Biochemist: This site asks a binder to cover exposed hydrophobic side chains while satisfying the polar groups and charges around them. The target is an archaeal PRC-barrel domain-containing protein, and the binder is a 77-residue helical minibinder.

Target sequence: MASFSSEFLKRPVVDTNGELFGLLEEIIIDTKSGQLVELLVDVSKEIDPSKLPWPMADGLCRVPAQEVSRIADRIHLSR

Starting binder: SEFVRRFEKIVKKFAKEPESKEVIREAIDLIVEGIKEGYIRDPRIRKALDKAMRKYLSEKNYEAGKNLADNFVRLFQ

Predicted starting complex, target first:
């Protein structure tokens, strides 16, 4: 299935220096409010997950939606 | 237009299954396409999309769907 979501998912997530943080695996949405809550990111192997400011779950980093500054061909974090 | 027809189809699915992950992913995909193709900037299209949401969604689901769309429009600015 070639859905539009596949183009959005696996999009690179980069920090403020443009360096790869990881690949987007999933978006968490509060279905009652329609608000974005978290991004689940498959973090780059070069990054030590124990040093991240956000929790890990099932091998993915739970990045608060507030940390996203903008979305283009890449997802840009505010830090 | 074809974009409005596709949007209306997703709104009907959302009305039936507002918490379905698959329907929400389809909605996000279409919203992103509308932003990339410039359709969302057209006030005539925005009115038609809003009309479709009001036609098929309860007040609560309308607010949720509108918030979803607004979040993606904001982020792509």
């Amino acid at each position: 299935m070639a859905s539009f979501s596949s183009e959005f998912l696996k999009r690179p997530v980069v920090d403020t220096n443009g360096e790869l943080f990881g690949l987007l695996e999933e978006i968490i949405i509060d279905t009652k409010s329609g608000q974005l809550v978290e991004l689940l990111v498959d973090v780059s192997k070069e990054i030590d997950p124990s040093k991240l400011p956000w929790p890990m779950a099932d091998g993915l980093c739970r990045v608060p939606a507030q940390e996203v500054s903008r979305i283009a061909d890449r997802i840009h974090l505010s830090r | 237009s074809e974009f409005v027809r596709r949007f209306e189809k997703i709104v009907k699915k959302f009305a039936k299954e507002p918490e379905s992950k698959e329907v929400i992913r389809e909605a996000i995909d279409l919203i992103v396409e509308g932003i990339k193709e410039g359709y969302i900037r057209d006030p005539r299209i925005r009115k038609a999309l809003d009309k479709a949401m009001r036609k098929y969604l309860s007040e609560k689901n309308y607010e949720a769907g509108k918030n979803l769309a607004d979040n993606f429009v904001r982020l792509f600015q």

Structural biologist: Every structure and binding effect we discuss is computed, and none is measured.

Biochemist: How would binding shift if the starting binder took on Asp29Met?

Structural biologist: It is predicted to hold steady, so the start remains the current lead. Neither side chain at this helix 2 position keeps a lasting contact with the target, although binder Arg25 now meets target Phe4.

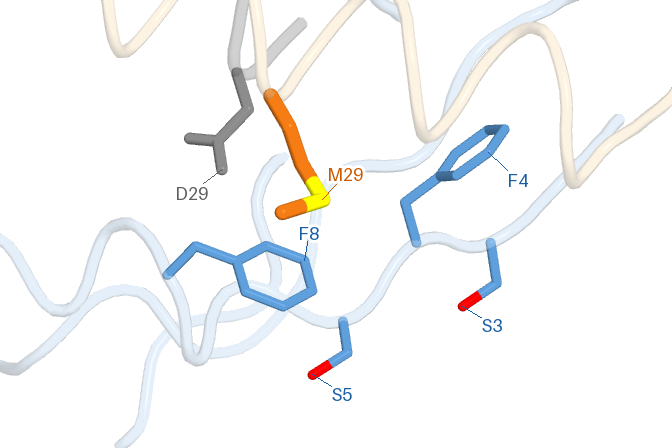
Asp29Met near target Phe4, Ser5 and Phe8, with the old side chain gray, the new one orange and target residues blue. Throughout, dashed lines are the polar contacts of just the one model drawn; only those that persist from model to model count as bonds in the text.

Biochemist: Does Ile24Val disrupt the association?

Structural biologist: No, the modelled association is about the same, and the lead stands. Both side chains reach target Thr31 from helix 2, so isoleucine's extra carbon seems dispensable.

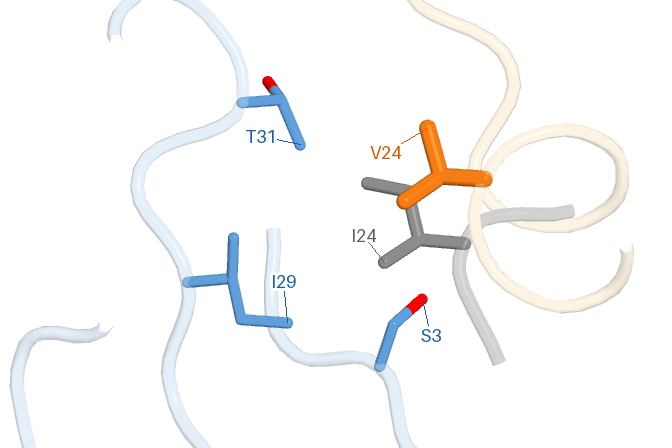
Ile24Val with target Ser3, Ile29 and Thr31.

Biochemist: Should the Phe76Met variant bind worse than the current lead?

Structural biologist: No, it is predicted to bind far better, and it becomes the lead. Both residues lie against target Ile71 from the end of helix 4, but binder Val32 now also reaches target Phe8. Flexible methionine may let the surfaces settle together better than a rigid ring does.

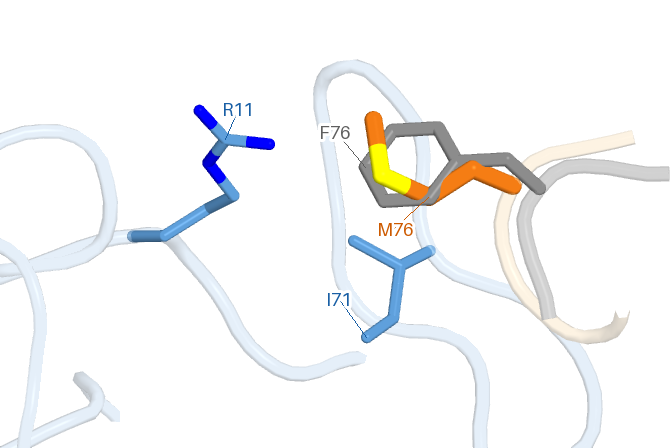
Phe76Met with target Arg11 and Ile71.

Biochemist: Asn71Met: good or bad for binding?

Structural biologist: Bad, as predicted affinity drops sharply. This helix 4 asparagine hydrogen-bonds to target Gln35 and the Gly34 backbone while touching Leu36. Methionine offers only packing, against target Ile27, Ile29 and Leu36, which apparently cannot repay the lost hydrogen bonds.

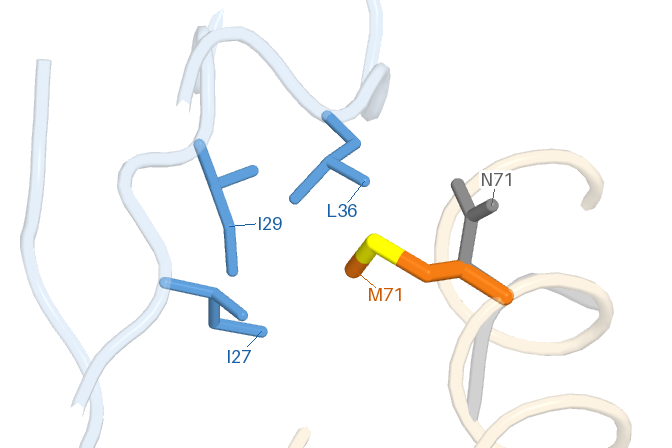
Asn71Met with target Ile27, Ile29 and Leu36, the old binder laid onto the new pose.

Biochemist: What would Leu68Val do to binding?

Structural biologist: It is expected to weaken it. The backbone hydrogen bond from helix 4 to target Gly34 survives, but valine rests on that glycine and gives up leucine's contact with target Ile29. It is probably too short, even though binder Phe72 takes up that contact.

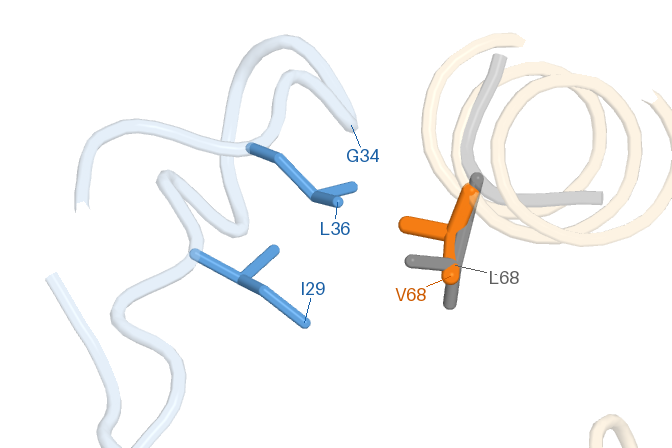
Leu68Val with target Ile29, Gly34 and Leu36.

Biochemist: Does Leu75Met disrupt the association?

Structural biologist: Yes, severely, in the prediction. This helix 4 leucine nestles against target Val68 and Ile71, and its backbone hydrogen-bonds to that of Ile71. Methionine touches target Leu36 and Ile71 but loses Val68 and the hydrogen bond, suggesting that shape matters as well as hydrophobicity.

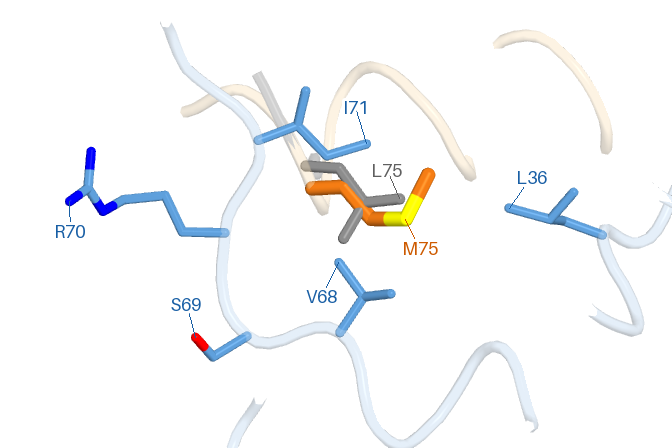
Leu75Met with target Leu36, Val68 and Ile71.

Biochemist: Should Leu75Thr bind worse than the current lead?

Structural biologist: Yes, predicted binding is far worse. No reliable arrangement of the complex emerges, so there are no new contacts to interpret. A small polar residue plausibly cannot replace leucine against target Val68 and Ile71.

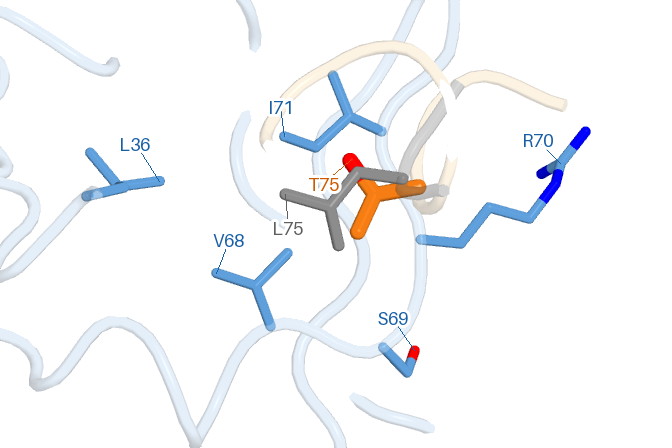
Leu75Thr with target Leu36 and Val68 through Ile71.

Biochemist: Is Ile28Met a good idea or a bad one?

Structural biologist: A bad one, with a large fall in computed affinity. Methionine keeps this helix 2 position's contact with target Ile29 and adds Phe4, but binder Val32 parts from target Phe8. The longer chain may unsettle the neighboring packing.

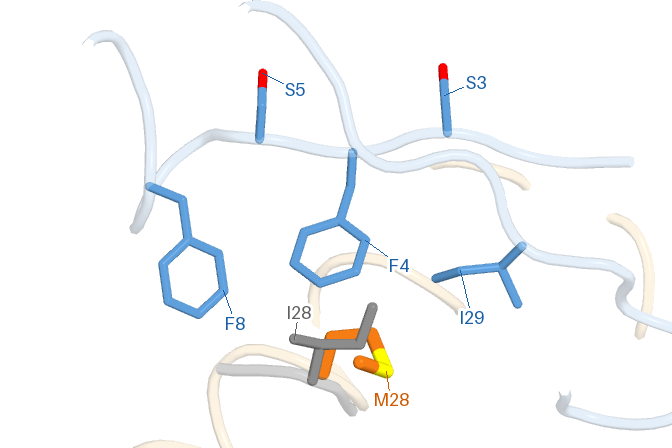
Ile28Met with target Phe4, Phe8 and Ile29.

Biochemist: How would binding respond to Asn67Glu?

Structural biologist: It is predicted to weaken. This helix 4 asparagine hydrogen-bonds to the backbone of target Ser33. Glutamate bonds to target Gln35 instead, and binder Asn71 loses its own bond to that glutamine, so the two may be competing for one partner.

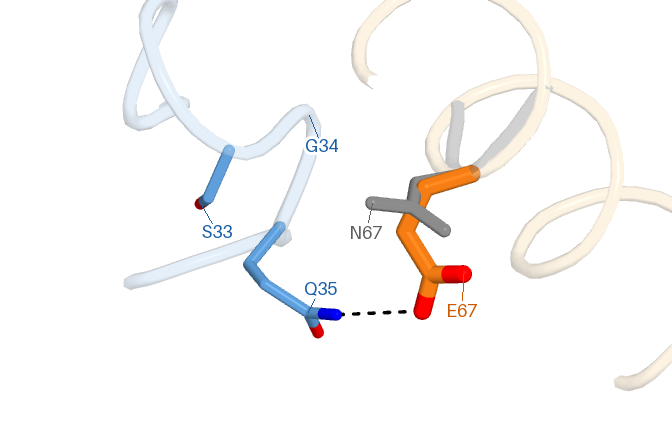
Asn67Glu with target Ser33, Gly34 and Gln35.

Biochemist: Does Leu75Val interfere with association?

Structural biologist: Yes, the modelled association is much weaker. Valine retains both the packing and the backbone hydrogen bond with target Ile71, yet misses Val68. That points to leucine's reach as part of its value.

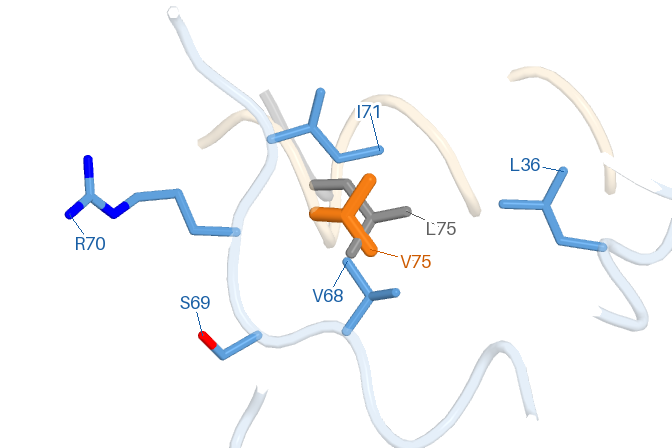
Leu75Val with target Leu36, Val68 and Ile71.

Biochemist: Would you expect Asn67Arg to bind worse than the current lead?

Structural biologist: Yes, it is predicted to be worse. Arginine preserves the bond to the target's Ser33 backbone but leans on Gln35 instead of Gly34, while binder Asn71 loses touch with target Leu36. Its bulk may disturb that neighbor.

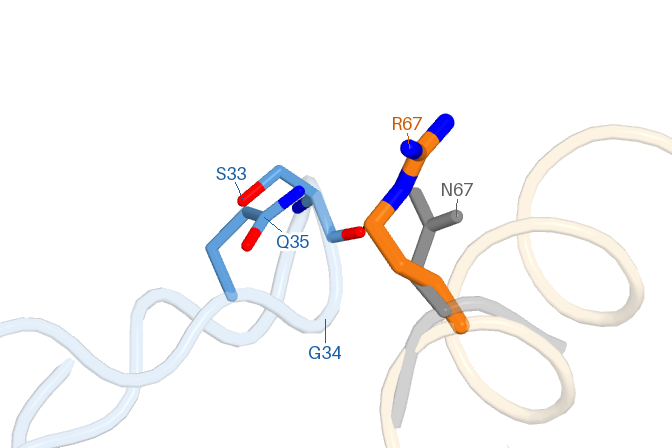
Asn67Arg with target Ser33, Gly34 and Gln35.

Biochemist: Val32Ile: helpful or harmful?

Structural biologist: Harmful, as predicted binding drops. Either residue meets target Phe8 from helix 2, and binder Phe72 even gains a contact with target Leu36, so the contacts do not explain the loss.

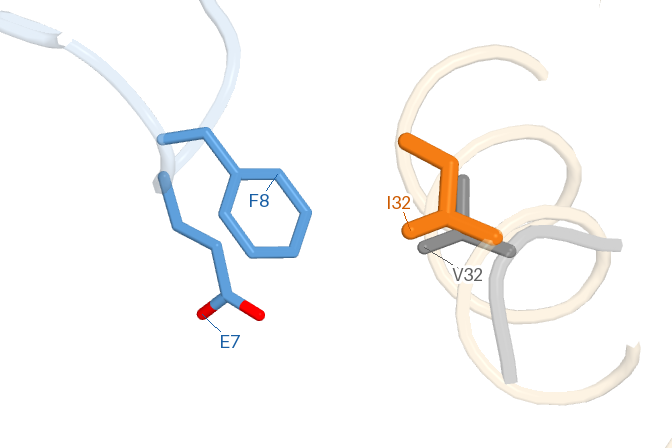
Val32Ile with target Glu7 and Phe8.

Biochemist: How would binding change with Glu19Asp?

Structural biologist: Hardly at all, by prediction, so the lead keeps glutamate. This loop residue only grazes target Thr31 and Lys32. Aspartate forms a hydrogen bond to that threonine, perhaps worth little where water can compete for it.

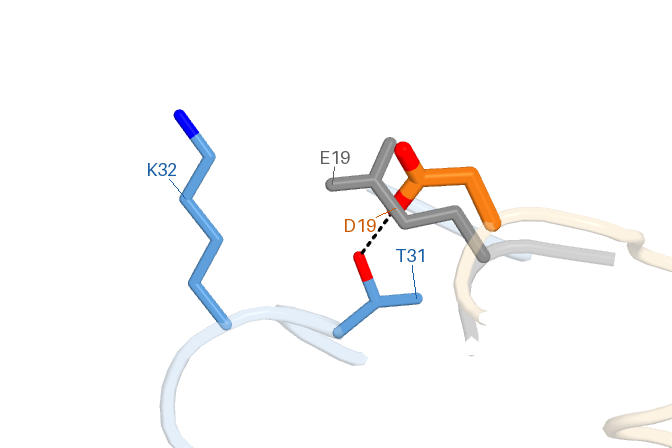
Glu19Asp with target Thr31 and Lys32.

Biochemist: Does Ile28Phe disrupt the association?

Structural biologist: Yes, it weakens in the model. The ring meets target Phe4 and Ser6 in place of Ile29, and the binder shifts. Binder Leu68 and Asn71 lose their hydrogen bonds to target Gly34 and Gln35, respectively, so bulk on helix 2 seems to pull helix 4 out of position.

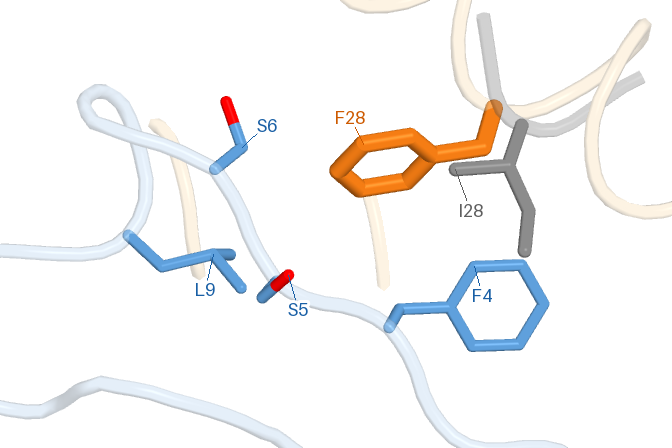
Ile28Phe with target Phe4, Ser6 and Leu9, the old binder laid onto the new pose.

Biochemist: Should Asn67Tyr bind less well than the current lead?

Structural biologist: Yes, far less well, according to the prediction. The binder's placement is too uncertain to read contacts from. A large ring may not fit where asparagine lay against target Ser33 and Gly34.

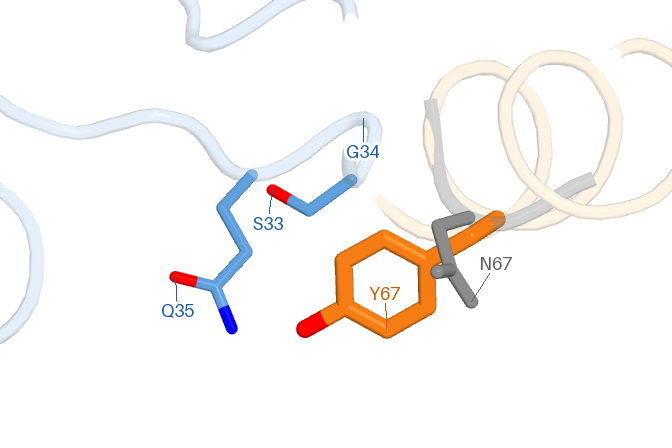
Asn67Tyr with target Ser33, Gly34 and Gln35.

Biochemist: Lys36Glu: good idea or bad?

Structural biologist: Good. Predicted affinity rises, and the mutation joins Phe76Met in the lead. Lysine on helix 2 formed a salt bridge with target Glu7, whereas glutamate pairs with target Arg11, which may be the better-placed partner. Binder Arg25 also gains a salt bridge to target Glu26, and binder Ile28 reaches target Phe8.

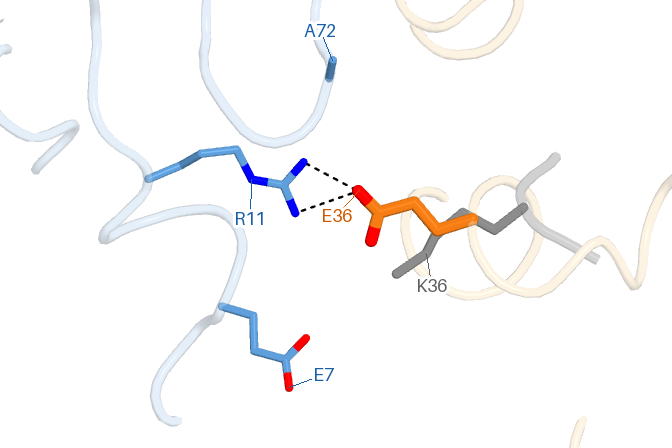
Lys36Glu with target Glu7, Arg11 and Ala72.

Biochemist: How would binding shift if this new lead took on Leu75Val?

Structural biologist: It is predicted to weaken greatly, this time with no dependable binding geometry. The new salt bridges apparently cannot make up for shortening the leucine that spans target Val68 and Ile71.

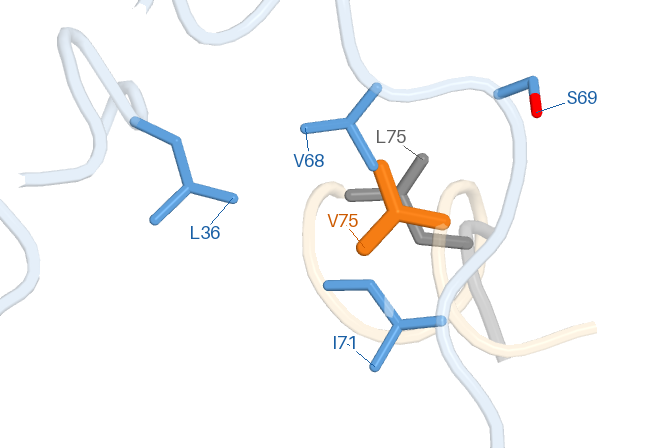
Leu75Val with target Leu36, Val68, Ser69 and Ile71.

Biochemist: Does Asn71Gln disrupt the association?

Structural biologist: No, the computed association improves, and this variant becomes the lead. Asparagine was hydrogen-bonding to target Gln35 and touching Leu36. Glutamine does both and also bonds to the target backbone at Gly34 and Leu36, although binder Leu68 loses its bond to that glycine. The extra methylene probably carries the amide within better reach of the backbone.

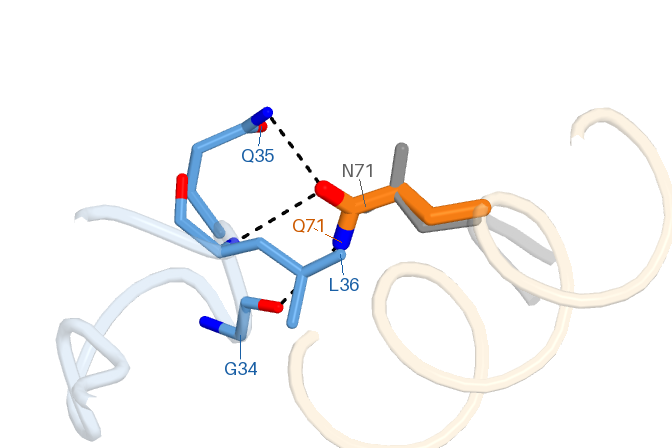
Asn71Gln with target Gly34, Gln35 and Leu36.

Biochemist: Which variant is best overall?

Structural biologist: Lys36Glu + Asn71Gln + Phe76Met. It is predicted to bind far better than the start, with a confidently modelled interface.

Its sequence: SEFVRRFEKIVKKFAKEPESKEVIREAIDLIVEGIEEGYIRDPRIRKALDKAMRKYLSEKNYEAGKNLADQFVRLMQ

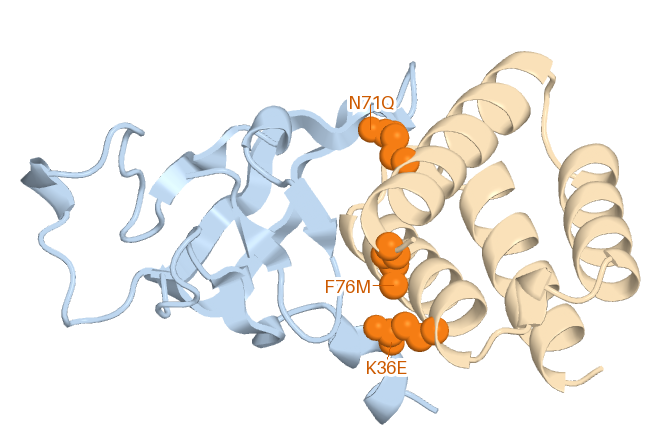
The whole complex, target pale blue and binder pale orange, with binder Glu36, Gln71 and Met76 as orange spheres.

Biochemist: So what does this target want from a binder?

Structural biologist: The predictions favor closely fitted hydrophobic side chains beside polar groups that bond to the target's backbone. On binder helix 4, that means Leu75 spanning target Val68 and Ile71, methionine rather than phenylalanine at 76, and leucine rather than valine at 68. The target stretch from Ser33 to Leu36 is best served by amides, with a compact asparagine at binder position 67 and glutamine at 71. On helix 2, they favor Ile28 and Val32 against target Phe8, and Glu36 opposite target Arg11. Binder positions 19, 24 and 29 tolerate the one mutation tried at each.

They disfavor replacing the binder's Leu75, enlarging its side chains at 28, 32 or 67, and trading the amide at 71 for hydrophobic packing alone.